Researcher: The target is a GPP34 family phosphoprotein from Frankiaceae.

Target sequence: MQPPPSLPAQLYLLAYDLERNRMYRSPYLGRALRAAAATELYQAGLLTDENGRVKPVAPRAEHRPHAEGRPGQPAAPGRRRTPTADELCAQLIGEVGASSRHRSWKHWVKKNQRTAGRVVRDQLEAGRWIRVERRRILGMIPATSVTVRDRAMVRRLHREVEQVLHGGPAGRADPGPASLAALLAAGQIGAMKSGRARRALKGRLALLEPVAGPAVPALRAAVREAQAAESAGAAG

Starting minibinder: MSDDDDLTPAQQRERRALIKEAYRLLRLMKAIASNDRIDLIEDAAEDYLQNQATPLSRVRPLVRLAEAEYARLLRQ

Computed backbone of the complex, before any changes:
Amino acid sequence: MQPPPSLPAQLYLLAYDLERNRMYRSPYLGRALRAAAATELYQAGLLTDENGRVKPVAPRAEHRPHAEGRPGQPAAPGRRRTPTADELCAQLIGEVGASSRHRSWKHWVKKNQRTAGRVVRDQLEAGRWIRVERRRILGMIPATSVTVRDRAMVRRLHREVEQVLHGGPAGRADPGPASLAALLAAGQIGAMKSGRARRALKGRLALLEPVAGPAVPALRAAVREAQAAESAGAAG
Amino acid sequence: MSDDDDLTPAQQRERRALIKEAYRLLRLMKAIASNDRIDLIEDAAEDYLQNQATPLSRVRPLVRLAEAEYARLLRQ
């Protein structure tokens, strides 16, 4: 099975713990998914960075009928589809376009993060990359659980990320896996929940972050902000 | 949905505290037992941790269920 084409969908699958057959415990997945959508739109040229603020690229007049992709450029497997075909990307570009002013990358990473997981989950279920089981725990508590349909494909995604983290020239890294690696680290997802693991890879991650773009440092800041708020609450 | 759209700051704090309490209870239960009810409570807690749009009205019963199960285990 081919992986889903978008960074948000691929990041969601990378947040699945194949050993435990469930999603990793992470309160930051929604923010990470928003940052993946922002990264996809940035790399596609639909969002630009203006002094730390997100600016949409104004479409040129729609009356250039020959500007559709060049002949003979079929969509490659994986991520080659239009970014706005991904539901989270579509929501984010619409939100940015509706904003009366340009806001920071961190603002857009945080906005609507509470529902981002459900948006990507529903998309992956509709595309049959995952199974979602909806049940009532002990007849009372509604809950959902996720299983991936193609474990080998998810394992290949992990291998691509591992290769970027541990081998090969960082400057020639495939933008997809490089972006996913940077997003997993900034979001502290899975193995990257370990501060020791992130510190061991600090130099490598610093080389990968420019490949992904400005949403990665914004994600890192948003996660650290959330962690600080959690610690202040616990101390009180 | 954003942190500011659906829940007040106080409700957000309550929700976080309830999820933390559910995990605290799960740790206590798992130290003394292993059964399907504990696993199901953990599944719901993980779902609600990741799906932060889950309303407070669902999180409160989860904690009550965890409390009841822990109390049941202590009576064994």

All structures and binding effects here are computed predictions, with nothing measured experimentally.

What does D47N do in the binder's second helix?

Modeller: It is predicted to weaken binding. Asp47 rests against target Ala143 and Thr144 and hydrogen-bonds to the Thr144 backbone. A neutral amide may accept that bond less well, though the mutant cannot be placed reliably on the target.

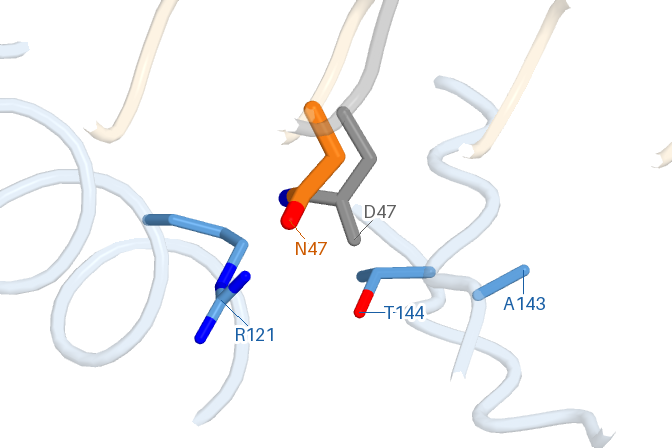
D47N, with the old side chain gray, the new one orange, and target Arg121, Ala143 and Thr144 blue. In every panel, a dashed line is a polar contact in that particular model; some don't hold up in repeat predictions, and the text doesn't count them.

Researcher: And Y23W, in the first helix?

Modeller: That design ranks worse. Tyr23 lies against target Arg25. Tryptophan is also aromatic but may be too bulky here; its contacts are uncertain.

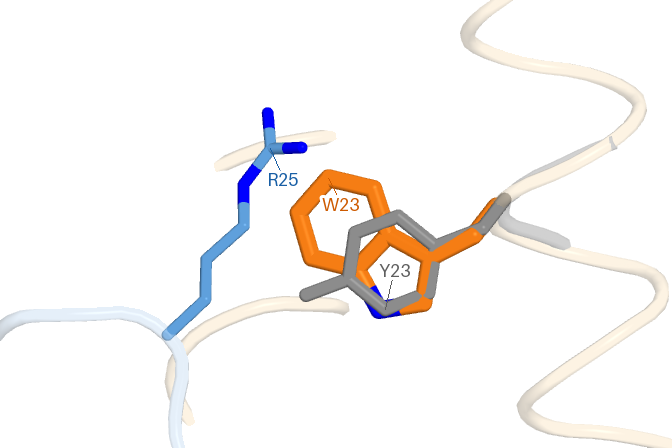
Y23W laid onto the parent's pose, beside target Arg25.

Researcher: What about E42Y, in the second helix?

Modeller: Computed binding goes down. Glu42 forms salt bridges with target Arg20, Arg22 and Arg25. No dependable pose emerges with tyrosine, which lacks the negative charge that probably suits this basic loop.

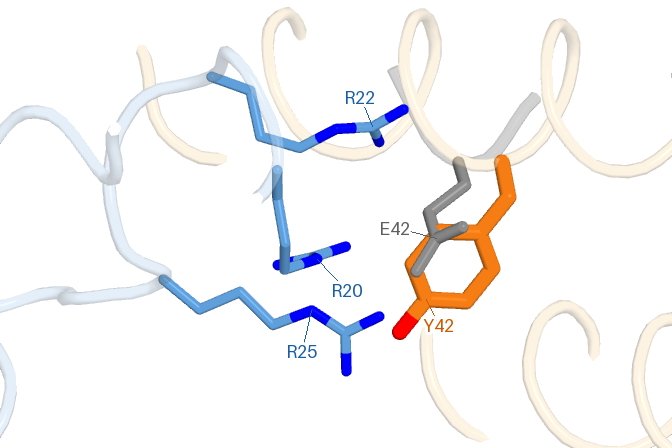
E42Y laid onto the parent's pose, with target Arg20, Arg22 and Arg25.

Researcher: How does R37W fare, earlier in that helix?

Modeller: It is predicted to be harmful. Arg37 leans on target Leu138, perhaps using its flexible hydrocarbon stem in a way a rigid ring cannot. The tryptophan's placement is unresolved.

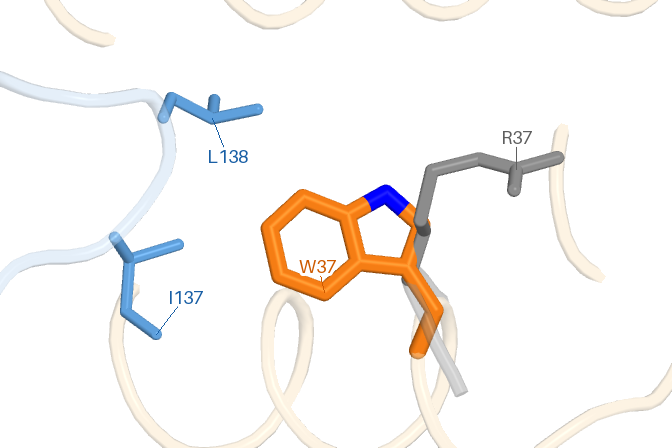
R37W with target Ile137 and Leu138.

Researcher: And R58I, in the third helix?

Modeller: Predicted binding is reduced, so the starting design remains the parent. Arg58 sits against target Pro142. The shorter, branched isoleucine may not reach it, but there is no trustworthy pose to check.

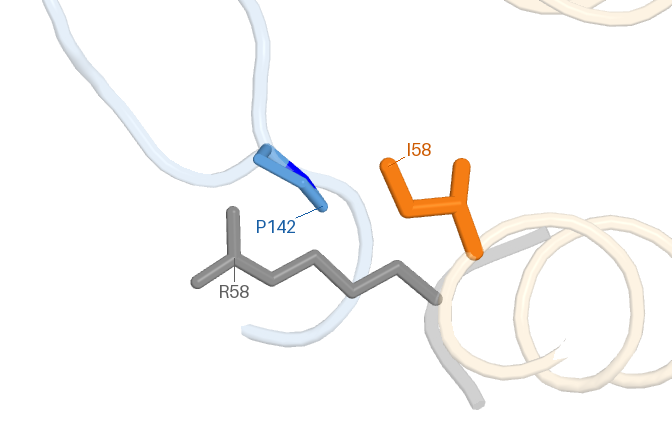
R58I beside target Pro142.

Researcher: What happens with D43V, in the second helix?

Modeller: It ranks better and becomes the parent. Asp43 forms a salt bridge with target Arg22, whereas valine only grazes target Arg135. Those contacts do not explain the gain, though they suggest this salt bridge is dispensable.

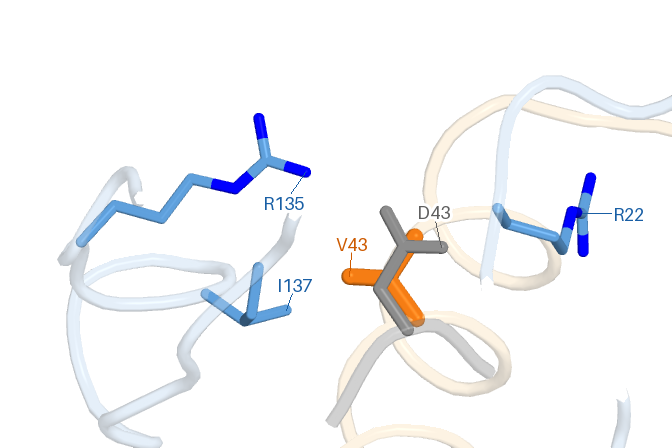
D43V among target Arg22, Arg135 and Ile137.

Researcher: On that parent, what does Y23I do?

Modeller: Computed binding drops. The tyrosine ring that meets target Arg25 is gone, and the new arrangement is uncertain. Since tryptophan also ranks worse, both tyrosine's size and its flat shape may matter.

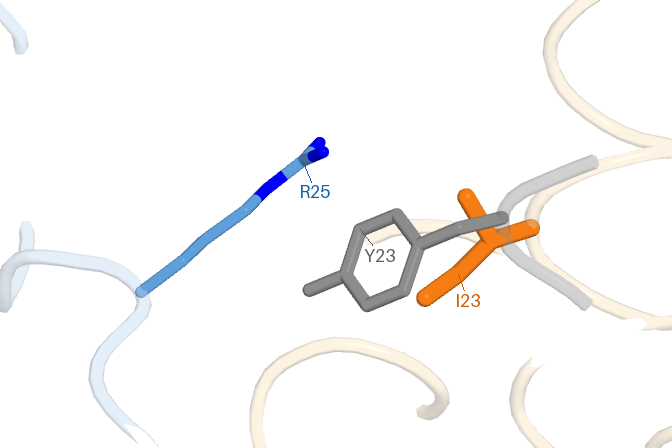
Y23I next to target Arg25.

Researcher: What about D5G, R16P and L49R together?

Modeller: The design ranks far worse. In the parent, Asp5 in the opening loop brushes target Asn112, Gln113 and Arg114, while Arg16 in the first helix skims target Ala229 and Glu230. Leu49, in the second helix, nestles against target Arg25, Ser26 and Pro27. Proline could disrupt its helix, and Arg49 could repel target Arg25, but the mutant has no reliable pose and no single mutation can be blamed.

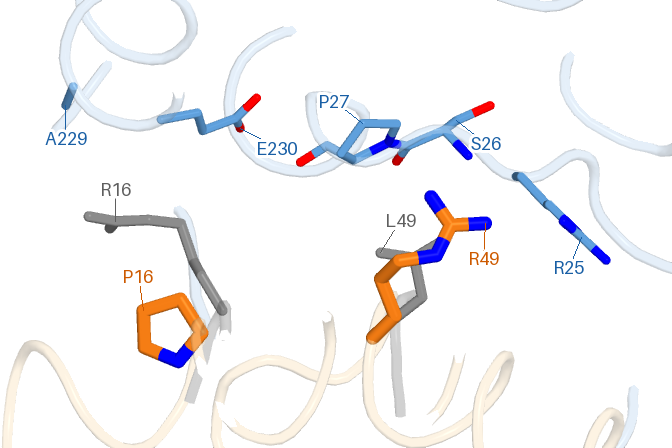
L49R and R16P with target Arg25, Ser26, Pro27, Ala229 and Glu230.

Researcher: And L40Q, in the second helix?

Modeller: Predicted binding is improved, and the mutation is kept. Leucine contacts target Ile137. Glutamine preserves that contact, reaches target Leu138 and hydrogen-bonds to its backbone, which a leucine side chain cannot do. That bond plausibly helps. Binder Ala44 also settles against Ile137, and binder Leu65 shifts from target Leu138 to Met140.

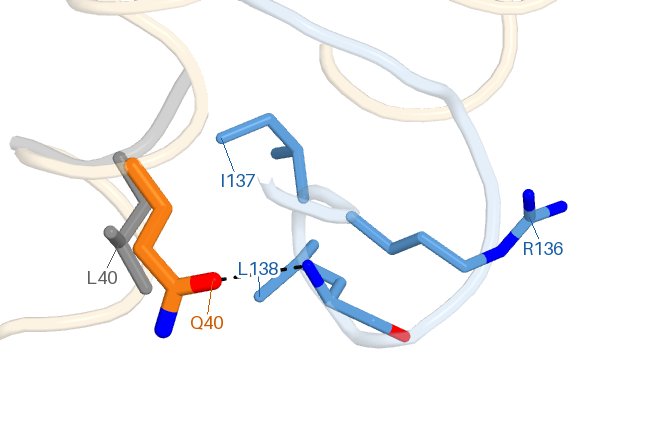
L40Q alongside target Arg136, Ile137 and Leu138.

Researcher: How does R37Y compare with this parent?

Modeller: It is predicted to weaken binding greatly. Arg37 still rests on target Leu138, while the tyrosine design cannot be positioned with confidence. As with tryptophan, an aromatic ring seems a poor substitute for arginine's flexibility or charge.

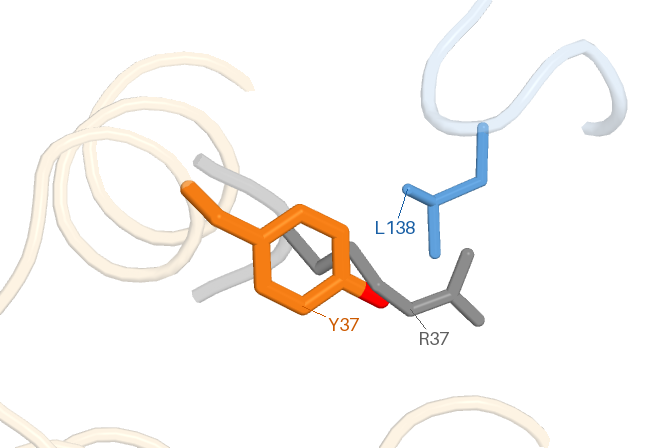
R37Y laid onto the parent's pose, near target Leu138.

Researcher: What comes of combining Q40E, L49N and R58S?

Modeller: That design ranks worse. Glu40 keeps the contact with target Ile137 and the bond to the Leu138 backbone, but no longer packs against Leu138. Asn49 only brushes target Arg25 and Ser26, and Ser58 lets go of target Pro142. Binder Leu65 regains Leu138, while binder Gln52 loses its hydrogen bond to target Gln113. Thinner packing is a plausible cause, though the mutations' effects cannot be separated.

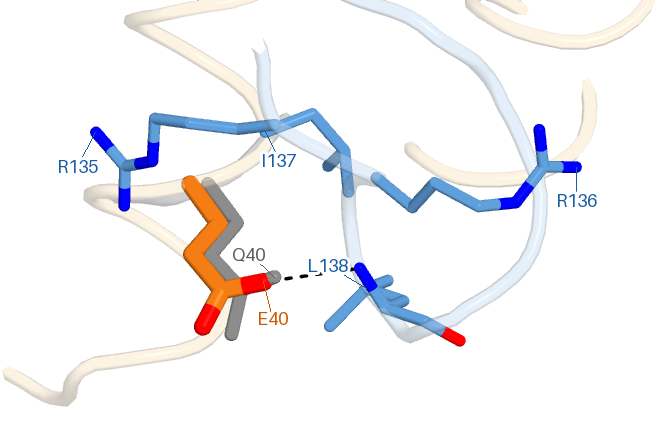
Q40E with target Arg135, Arg136, Ile137 and Leu138.

Researcher: And D4E, in the opening loop?

Modeller: Predicted binding is essentially unchanged, and the parent stays. Asp4 has no lasting target contact. Glu4 hydrogen-bonds to target Arg114 through its own backbone, with no evident benefit.

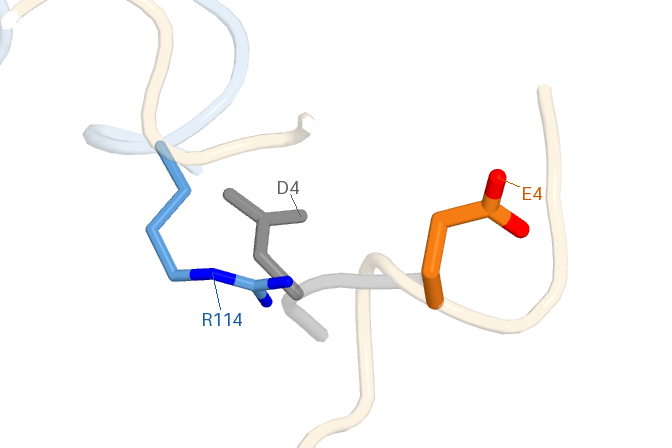
D4E near target Arg114, with the parent laid onto the new pose.

Researcher: What does R16T do?

Modeller: It is predicted to be harmless, ranking about level, and is not carried forward. Threonine sits against target Glu230, which arginine only skims. Elsewhere, binder Glu42 gains a salt bridge to target Arg25, and binder Gln50 a bond to the target Met23 backbone. However, binder Lys30 approaches the like-charged Arg25, binder Ala44 loses its packing with target Ile137, and binder Gln52 loses bonds to target Pro27 and Gln113. These shifts may cancel.

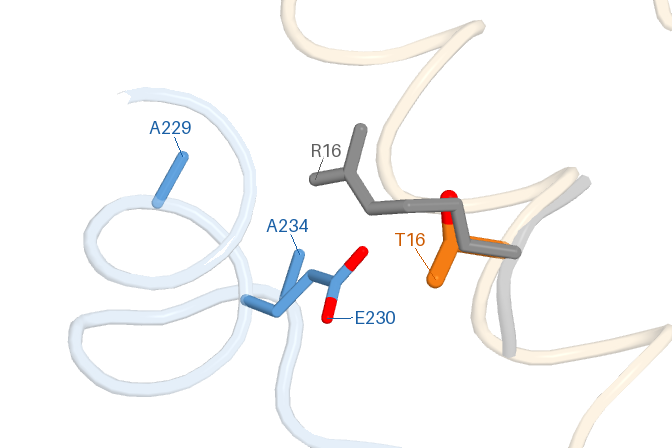
R16T with target Ala229, Glu230 and Ala234.

Researcher: How about E46D, in the second helix?

Modeller: Computed binding goes up, making this the parent. Glu46 pairs with target Arg22 alone, whereas aspartate forms salt bridges with both Arg22 and Arg25 and lies against the latter. The shorter acid seems to fit this loop better. Binder Glu42 also picks up Arg25, and binder Gln50 bonds to the target Met23 backbone.

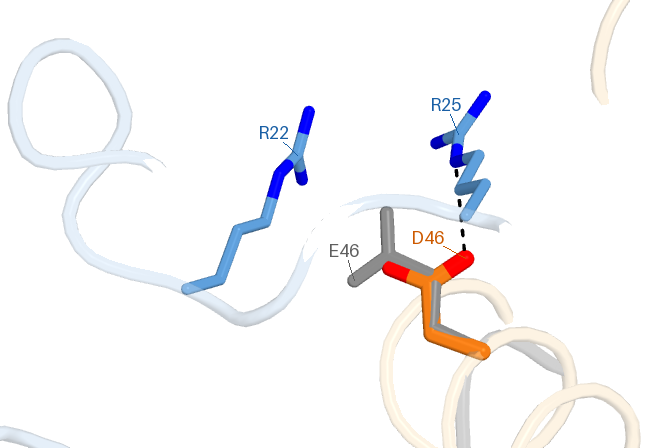
E46D with target Arg22 and Arg25.

Researcher: And A44I, in the same helix?

Modeller: Predicted binding is sharply reduced. Ala44 lightly touches target Ile137, Ile141 and Ala143 in this parent. Isoleucine presses against both target isoleucines, but binder Gln40 loses its bond to the target Leu138 backbone, and binder Leu62 and Leu65 lose target Ile141 and Met140, respectively. The added bulk probably props the surfaces apart.

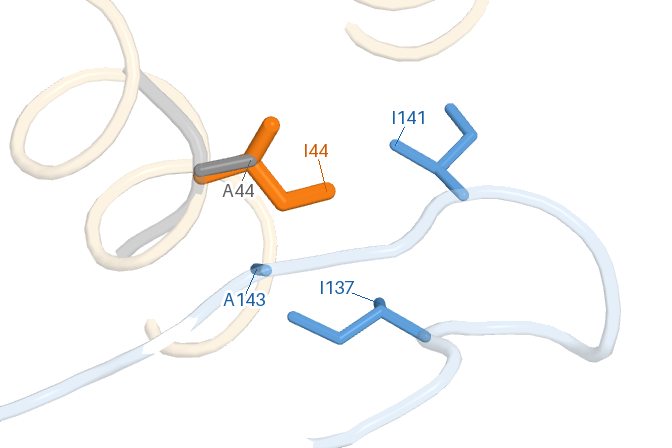
A44I among target Ile137, Ile141 and Ala143.

Researcher: What does D47N do on the current parent?

Modeller: It ranks far worse. Asp47 contacts target Ala143 and Thr144, hydrogen-bonding to both the backbone and side chain of Thr144. Asparagine retains Ala143 and the side-chain bond, but loses the backbone bond and the packing against Thr144. With the earlier result, this suggests the site needs a carboxylate, whose oxygens can both accept hydrogen bonds.

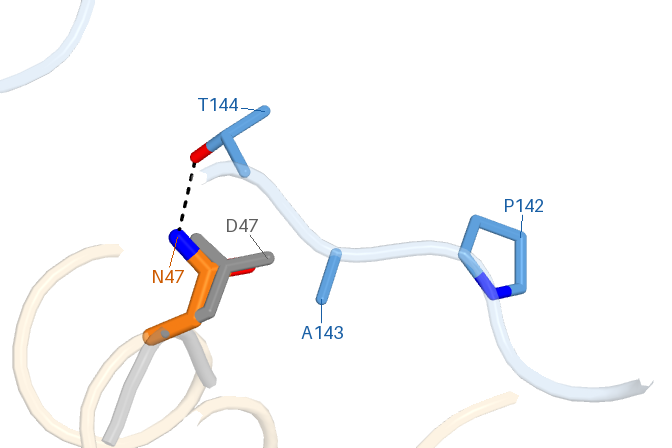
D47N beside target Pro142, Ala143 and Thr144.

Researcher: What about Q50I, N51D and P61Q together?

Modeller: They are predicted to strengthen binding, and all are kept. At the end of the second helix, Ile50 trades glutamine's bonds to the target Met23 and Tyr24 backbone for packing against Met23. In the following loop, Asn51 only grazes target Arg114, Arg118 and Arg121, whereas aspartate forms a salt bridge with Arg118. In the third helix, Gln61 rests on target Ile141, which proline scarcely reaches. Binder Val43 and Gln52 gain packing with target Arg135 and Pro27, respectively, though binder Asp46 loses its bridge to target Arg22. Added packing and charge pairing may both help, but no mutation can be credited alone.

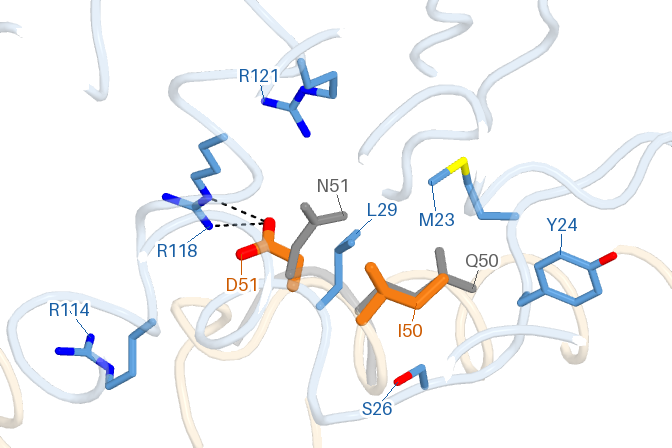
Q50I and N51D with target Met23, Tyr24, Arg114, Arg118 and Arg121.

Researcher: Which design ranks best overall?

Modeller: That one, carrying L40Q, D43V, E46D, Q50I, N51D and P61Q. It ranks far better than the start, and its interface is predicted with confidence.

Final sequence: MSDDDDLTPAQQRERRALIKEAYRLLRLMKAIASNDRIDQIEVAADDYLIDQATPLSRVRQLVRLAEAEYARLLRQ

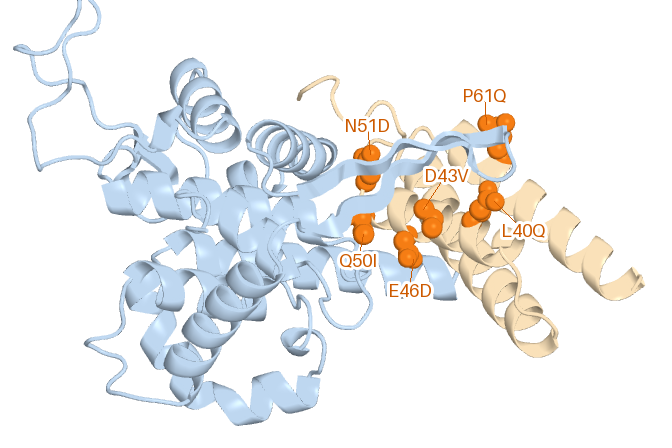
The final complex, with the target pale blue, the binder pale orange, and side chains that differ from the start as orange spheres.

Researcher: So what does this target want from a binder?

Modeller: The predictions favor an interface centred on the binder's second helix, with precisely placed acids: Glu42 and the short Asp46 facing the target's loop around Arg22 and Arg25, and Asp47 bonding to target Thr144.

Along target Arg135 to Pro142, they favor glutamine at binder position 40 for a backbone hydrogen bond, valine over aspartate at 43, a small residue at 44, and long arginines at 37 and 58. Binder Tyr48, Leu62 and Leu65 add hydrophobic contact there, though none is varied. Tyr23 suits target Arg25, while support for Leu49, Ile50, Asp51 and Gln61 comes only from combined mutations.

They disfavor neutralizing binder positions 42 or 47, aromatic rings at 37, bulk at 44, tryptophan or isoleucine at 23, and shorter side chains at 58.